The surface this nanobody covers is mostly helical, with exposed leucine, valine and alanine side chains among polar and charged ones, and a neighboring strand completes it. It belongs to a plasmid stabilization system protein from Cyanobacteriota.

Target sequence: MNYRLIIKDRATQDLRLLANYILVNGNSDVAVKFLNAAEMTFVQLQKTPGMGKVTQLVVSSLGKIRQWRIKDFQDYLIFYRIEDTTVEILRVFHGARDIADVLSELDEEL

Starting nanobody: QVQLVESGGGSVQPGGSLRLSCVVSGYLSSFRRIGWFRQVPGKGLEWVSGITLFFEFEYYADSVKGRFTISQDNAKNTVYLQMNSLKPEDTAMYYCAATKNPYGDEPDYDYWGKGTQVTVSS

All structures and outcomes here are computed predictions, and none has been checked at the bench. Residues are numbered sequentially along each chain, not by an antibody scheme.

At the start, the binder's CDR2 lays Phe54, Phe55, Phe57 and Tyr59 across this surface. In CDR1, Arg32 forms a salt bridge with target Glu39 and Arg33 rests on target Val32, while Pro102 and Tyr103 of CDR3 meet target Met40. Each design is made from, and compared with, the best one so far, called the parent.

Replacing Asp105 with Tyr in CDR3 leaves predicted binding about the same. The aspartate only grazes target Lys33, whereas the tyrosine lies against it. That extra contact brings no clear benefit, and the starting nanobody remains the parent.

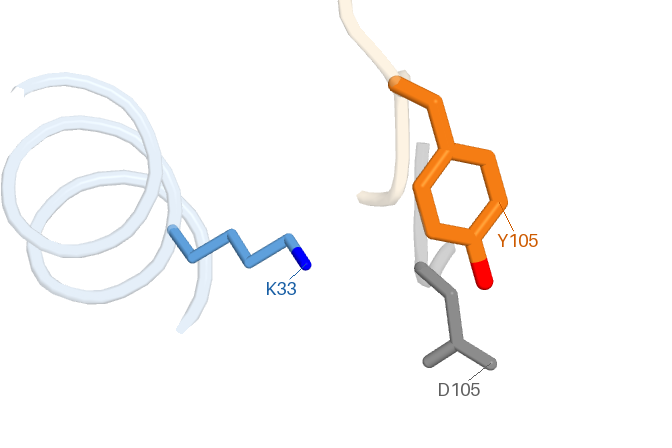
Asp105 to Tyr beside target Lys33, with the old binder laid onto the new pose, the old side chain gray, the new one orange and the target blue. Each close-up shows one of several predicted models, with close polar atoms joined by dashes; the discussion ignores those that don't recur across predictions.

With Tyr59 to Met, Pro102 to Arg and Asp105 to Arg, the modelled interaction gets weaker. In the parent, Tyr59 covers target Ser28 and Val32, and Pro102 sits on target Met40. Flexible chains may fit there less well than rings, but this design cannot be placed reliably, so its contacts are unknown.

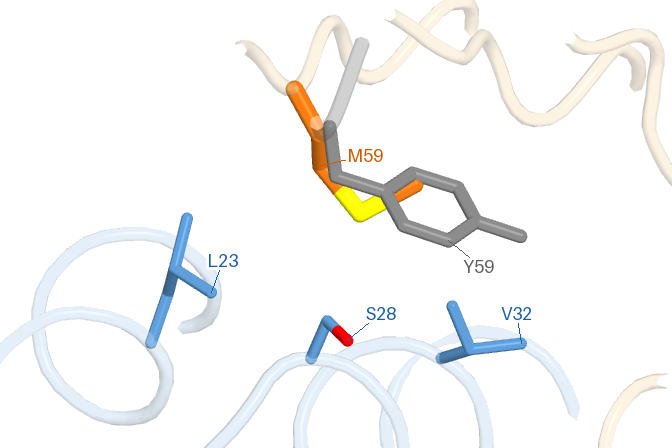
Tyr59 to Met, with target Leu23, Ser28 and Val32.

Thr52 to Tyr, Phe55 to Tyr and Tyr103 to Asp together make predicted binding much stronger. Thr52 hardly reaches target Leu35, but Tyr52 rests on it and hydrogen bonds to target Asn36. Tyr55 keeps the phenylalanine's contacts with target Leu15, Arg16, Leu35 and Glu39, adding contact with Thr12 and a hydrogen bond to Glu39. Asp103 largely lets go of target Met40.

Tyrosine plausibly suits this patch because it offers a ring to the leucines and a hydroxyl to their polar neighbors, though this design alone cannot divide the credit. All three replacements are carried forward.

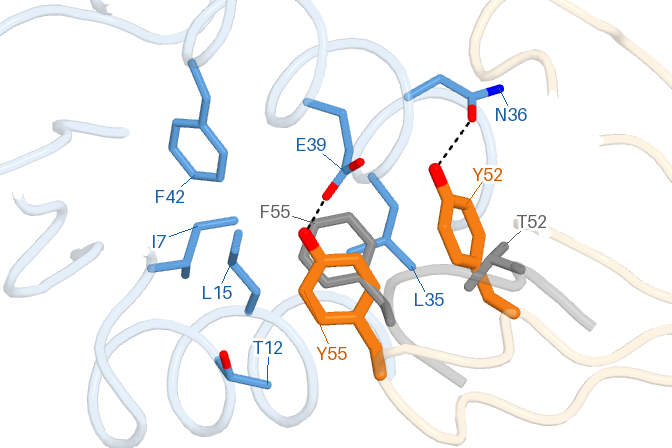
Phe55 to Tyr and Thr52 to Tyr, with target Thr12, Leu15, Leu35, Asn36 and Glu39.

The next design combines Arg32 to Lys with Asp105 to Gly, and predicted binding is stronger. Lys32 preserves the salt bridge to target Glu39, while Gly105 gives up faint contacts with target Lys33 and Asn36. The contacts do not explain the gain, but both replacements pass into the parent.

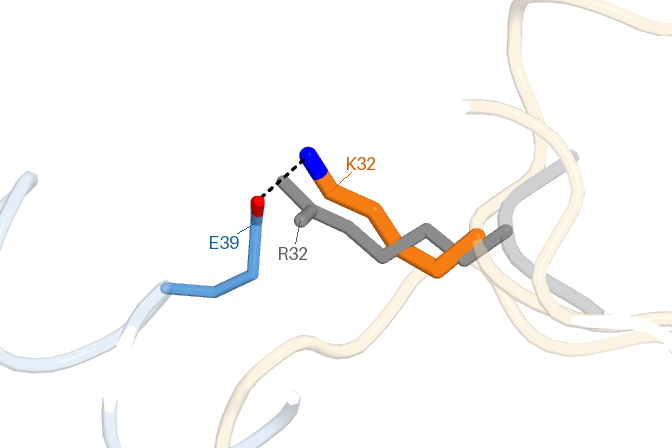
Arg32 to Lys beside target Glu39.

Changing Tyr52 to Pro and Asp103 to Thr makes the modelled interaction much weaker. No dependable pose emerges. Asp103 only brushes target Met40, so suspicion falls mainly on proline, which lacks the reach and hydroxyl that Tyr52 offers target Leu35 and Asn36, and which also constrains the backbone.

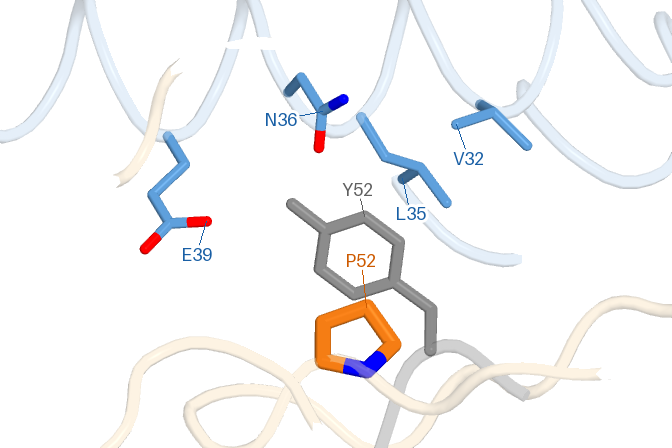
Tyr52 to Pro, with target Val32, Leu35, Asn36 and Glu39.

For Tyr55 to Asn with Pro102 to Asn, predicted binding is much weaker. Asn55 still meets target Thr12 and Arg16 but loses Leu15, Leu35 and Glu39. Binder Arg33 leaves target Val32, and binder Phe54 shifts from target Ile7 to Leu15. New hydrogen bonds, from Asn102 to target Glu39 and from Tyr52 to the backbone of target Val32, apparently cannot make up for a ring covering the leucines.

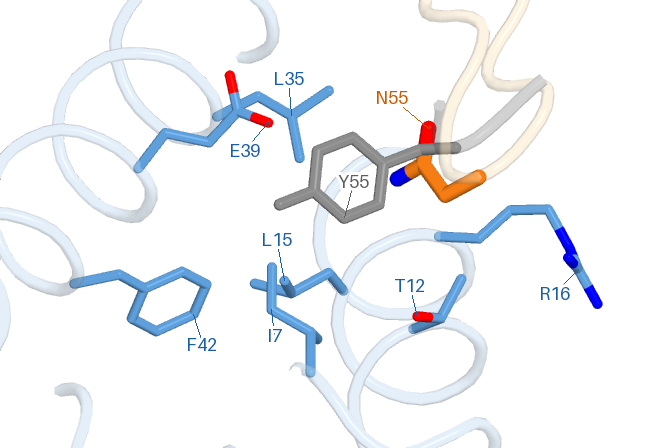
Tyr55 to Asn, with target Thr12, Leu15, Arg16, Leu35 and Glu39.

A design with Lys32 to Pro, Tyr52 to Asn, Phe57 to Pro and Glu106 to Asp has a much weaker modelled interaction. Its placement is uncertain, but it removes a positive partner for target Glu39 and two rings that cover target Leu35. Position 106 keeps its negative charge, which in the parent lies near the similarly charged target Asp29. No single cause can be picked out.

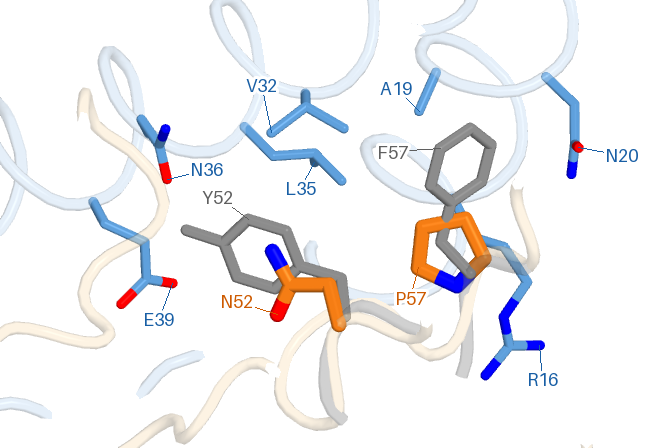
Phe57 to Pro and Tyr52 to Asn, laid onto the parent's pose, with target Ala19, Asn20, Leu35 and Asn36.

Tyr55 to Trp, Phe57 to Ala, Pro102 to Arg and Glu106 to Asp leave predicted binding much weaker, with no trustworthy pose. In the parent, Phe57 spans target Ala19, Asn20, Leu23, Ala31 and Leu35, a mostly nonpolar patch too broad for alanine. The bulkier residues at 55 and 102 may also fit poorly.

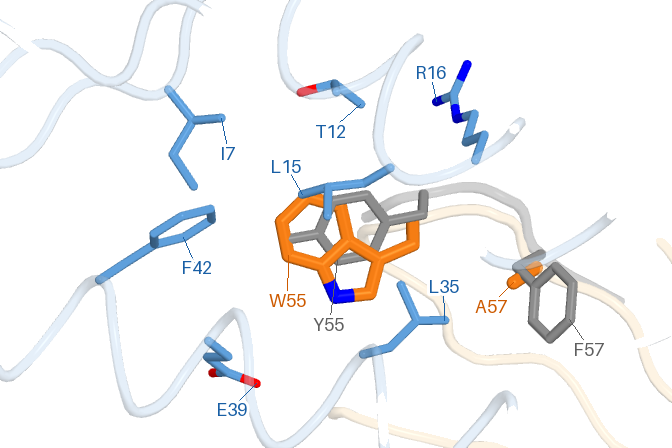
Tyr55 to Trp and Phe57 to Ala, with target Thr12, Leu15, Arg16, Leu35 and Glu39.

When Phe57 to Tyr is paired with Asp103 to Thr, the modelled interaction gets much weaker. The complex is too uncertain to inspect. An added hydroxyl could be crowded or left without a partner in the patch around Phe57, although the threonine may share the responsibility.

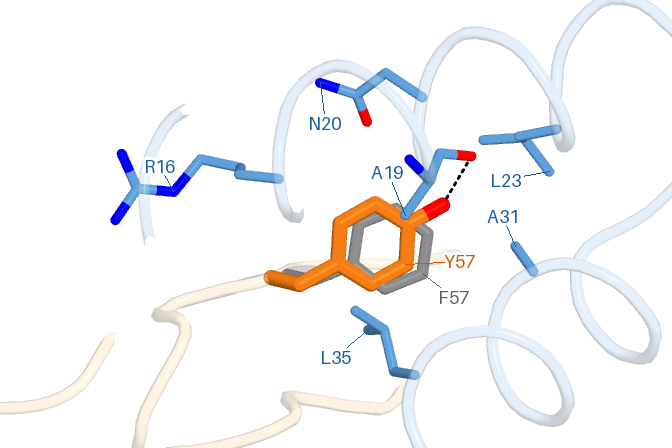
Phe57 to Tyr, with target Ala19, Asn20, Leu23, Ala31 and Leu35.

After Arg33 to Tyr and Tyr59 to Ile, predicted binding is much weaker. Both original residues lean on target Val32, and Tyr59 also meets target Ser28. Reshaping both may spoil the fit around the valine, but there is no reliable pose to confirm this.

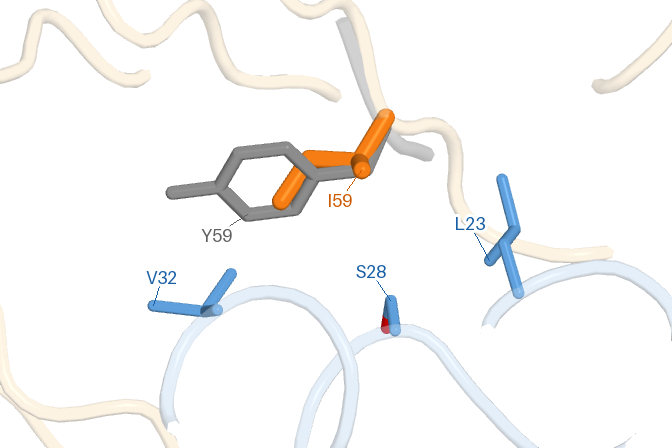
Tyr59 to Ile, with target Leu23, Ser28 and Val32.

Phe54 to Arg, alone in CDR2, makes the modelled interaction stronger. The phenylalanine touches target Ile7 and Thr12; the arginine keeps Ile7 and forms a salt bridge with target Glu39. Its hydrocarbon stem seems to do enough of the ring's work while its charged tip reaches the acid. This design becomes the parent.

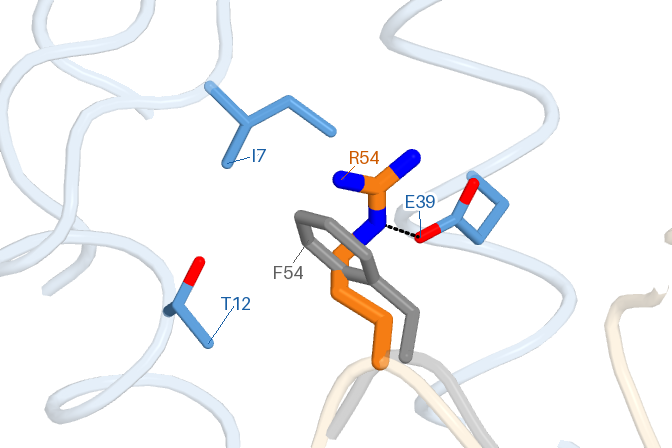
Phe54 to Arg, with target Ile7, Thr12 and Glu39.

Combining Arg33 to Ser, Tyr59 to Phe and Asp103 to Ala gives weaker predicted binding. Each smaller side chain gives up a target contact: Ser33 loses Val32, Phe59 loses Ser28, and Ala103 loses Met40, on which Asp103 rests in this parent. Binder Arg54 gains target Thr12, but the combined losses probably outweigh that.

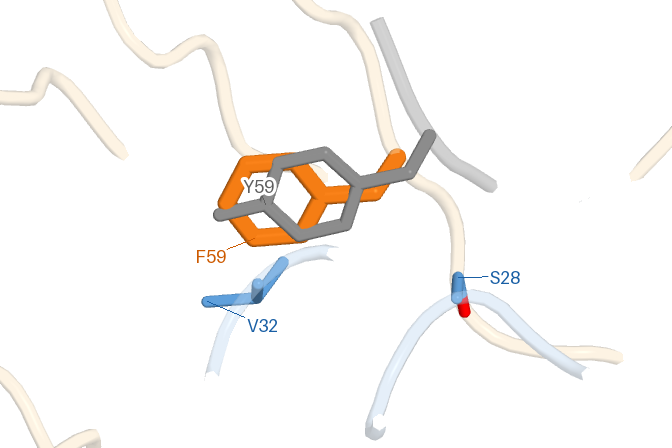
Tyr59 to Phe, with target Ser28 and Val32.

With Arg54 to Lys, Phe57 to Trp and Pro102 to Gly, predicted binding is much weaker, and the binder finds no settled position. Lysine keeps the charge that pairs with target Glu39 but has less reach, tryptophan may overfill the Phe57 site, and glycine removes the ring that meets target Met40. Any of these could contribute.

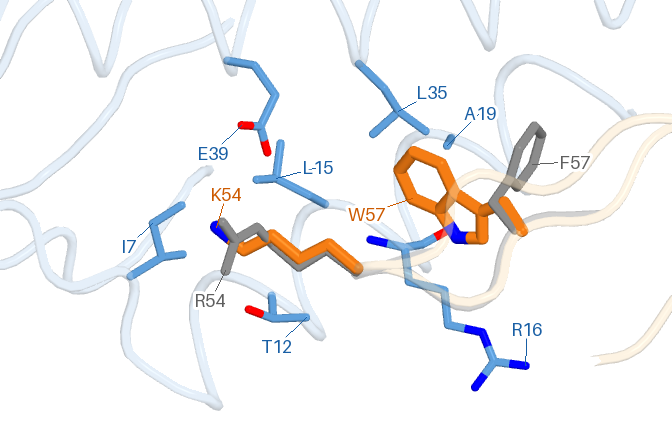
Phe57 to Trp and Arg54 to Lys, laid onto the parent's pose, with target Ile7, Ala19, Leu35 and Glu39.

Tyr52 to Glu, Tyr55 to His and Phe57 to Tyr, all in CDR2, make the modelled interaction much weaker. The new contacts cannot be read with confidence. All three rings around target Leu35 change at once, and Glu52 puts a negative charge where the parent touches target Glu39, which may cause repulsion.

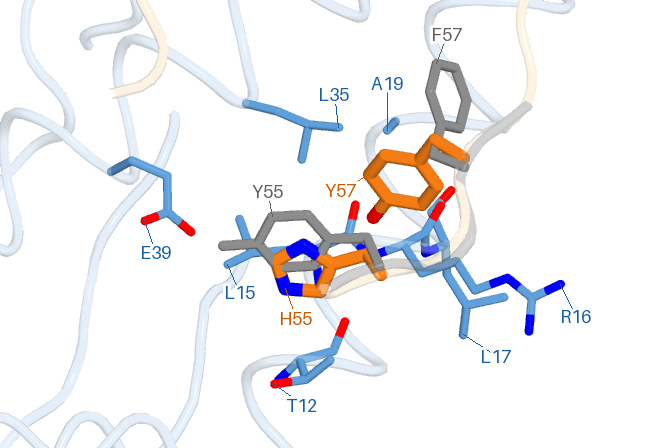
Tyr55 to His and Phe57 to Tyr, laid onto the parent's pose, with target Leu15, Arg16, Ala19, Leu35 and Glu39.

In a design carrying Tyr52 to Ile, Glu58 to Pro and Glu106 to Leu, predicted binding is much weaker. Ile52 contacts target Val32 and Leu35 but loses Glu39 and the hydrogen bond to Asn36, suggesting that nonpolar contact alone is insufficient here. Neither Pro58 nor Leu106 holds the target steadily. The proline may also disturb CDR2, since its neighbor Phe57 gains target Val32 while Tyr59 leaves target Ser28.

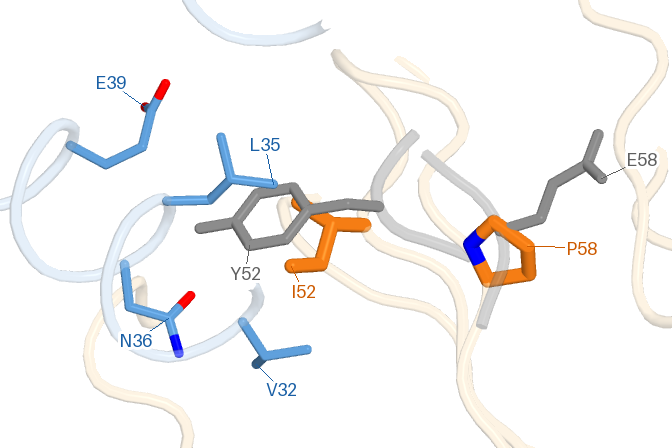
Tyr52 to Ile and Glu58 to Pro, with target Val32, Leu35, Asn36 and Glu39.

Returning Tyr55 to Phe makes the modelled interaction weaker. The ring still covers target Thr12, Leu15, Leu35 and Glu39, but its hydrogen bond to Glu39 and the backbone hydrogen bond with Arg16 disappear. Binder Tyr52 picks up a bond to that glutamate, apparently without fully compensating. Because only a hydroxyl is removed, this comparison isolates its value, and Tyr55 stays.

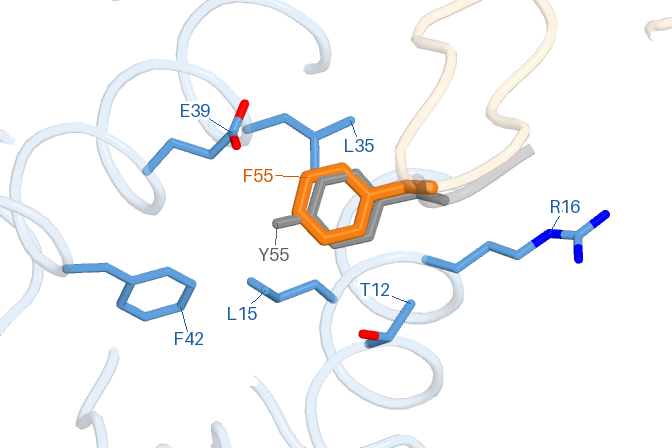
Tyr55 to Phe, with target Thr12, Leu15, Arg16, Leu35 and Glu39.

Asn101 to Gly in CDR3 leaves predicted binding essentially unchanged. Neither residue makes lasting contact with the target, which fits the neutral result, and the parent is kept.

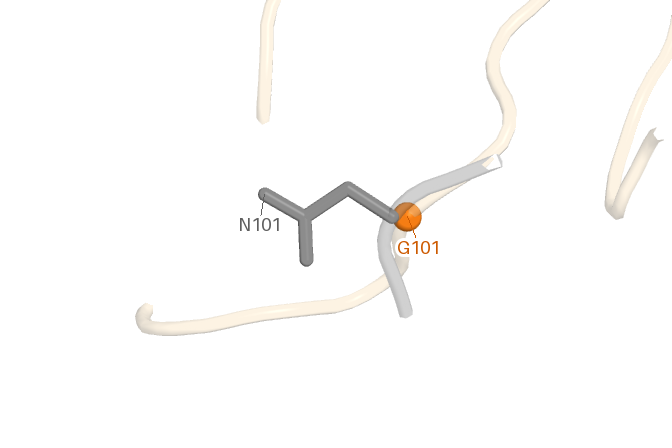
Asn101 to Gly, with no target residue near enough to draw.

On changing Asp103 to Tyr, the modelled interaction stays about level. The aspartate rests on target Met40, while the tyrosine skims Met40 and Val43. The parent keeps Asp103, but the result suggests that the earlier gain from changing positions 52, 55 and 103 came mainly from the two CDR2 tyrosines.

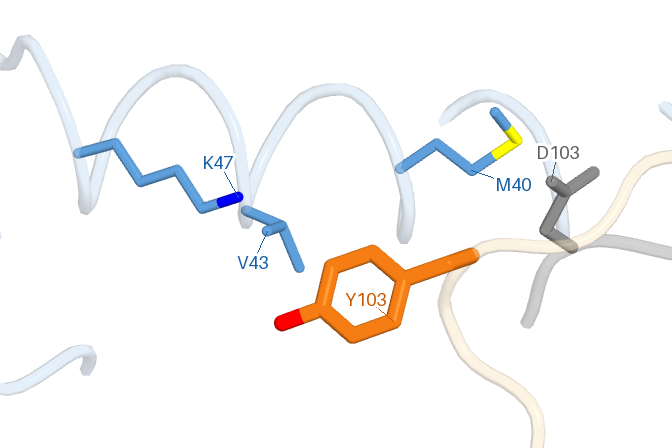
Asp103 to Tyr, with target Met40, Val43 and Lys47.

Thr99 to Lys, Asn101 to Gly, Glu106 to Ala and Pro107 to Thr, all in CDR3, make predicted binding stronger. Glu106 only grazes target Val32, whereas Ala106 settles against target Ser28, Asp29 and Val32 and makes a backbone hydrogen bond with Asp29. A small neutral residue may let the loop approach an acid that glutamate would repel. The other three positions have no persistent target contact before or after, but could affect the loop's shape. All four replacements are kept.

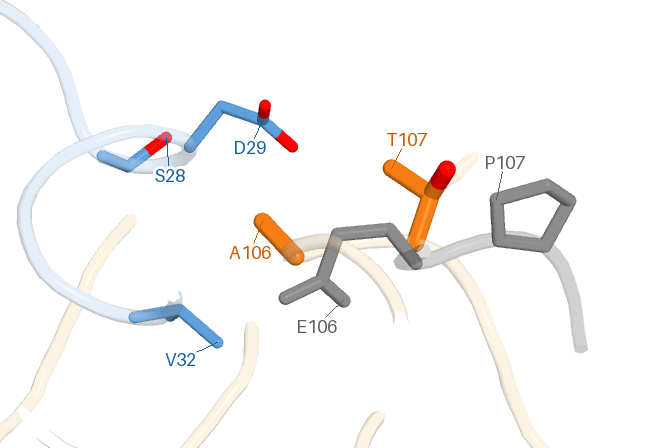
Glu106 to Ala and Pro107 to Thr, with the old binder laid onto the new pose beside target Ser28, Asp29 and Val32.

This design is the best overall, with a confidently modelled interface and much stronger predicted binding than the start. It carries Lys32, Tyr52, Arg54, Tyr55, Lys99, Gly101, Asp103, Gly105, Ala106 and Thr107.

Final nanobody: QVQLVESGGGSVQPGGSLRLSCVVSGYLSSFKRIGWFRQVPGKGLEWVSGIYLRYEFEYYADSVKGRFTISQDNAKNTVYLQMNSLKPEDTAMYYCAAKKGPDGGATDYDYWGKGTQVTVSS

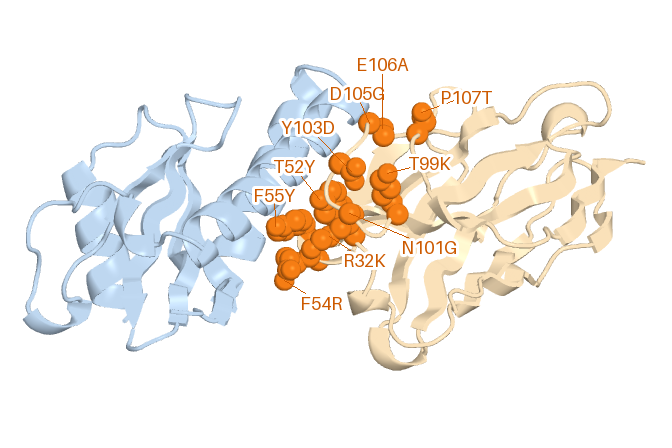
The whole final complex, with the target pale blue, the binder pale orange and side chains that differ from the start as orange spheres.

Against this target, the predictions favor an aromatic CDR2 gathered around target Leu35. Binder positions 52 and 55 do best with tyrosine, which covers nonpolar surface while hydrogen bonding to target Asn36 and Glu39, respectively. Position 57 favors phenylalanine: every design that changes it fares much worse, though always with other replacements present. Positive side chains at binder 32 and 54 pair with target Glu39. Tyr55 and Arg54 have the cleanest support, each from a single replacement.

Around that core, the predictions favor keeping binder Arg33 and Tyr59 on target Val32, and Pro102 on target Met40. They also favor a close-fitting CDR3, with a backbone hydrogen bond from Gly104 to target Asn36 and a small neutral residue at 106 beside target Asp29. Tyrosine at binder 103 or 105 adds no clear benefit. The changes to avoid are shrinking or enlarging the central rings, putting proline into CDR2, and placing negative charge near target Asp29 or Glu39.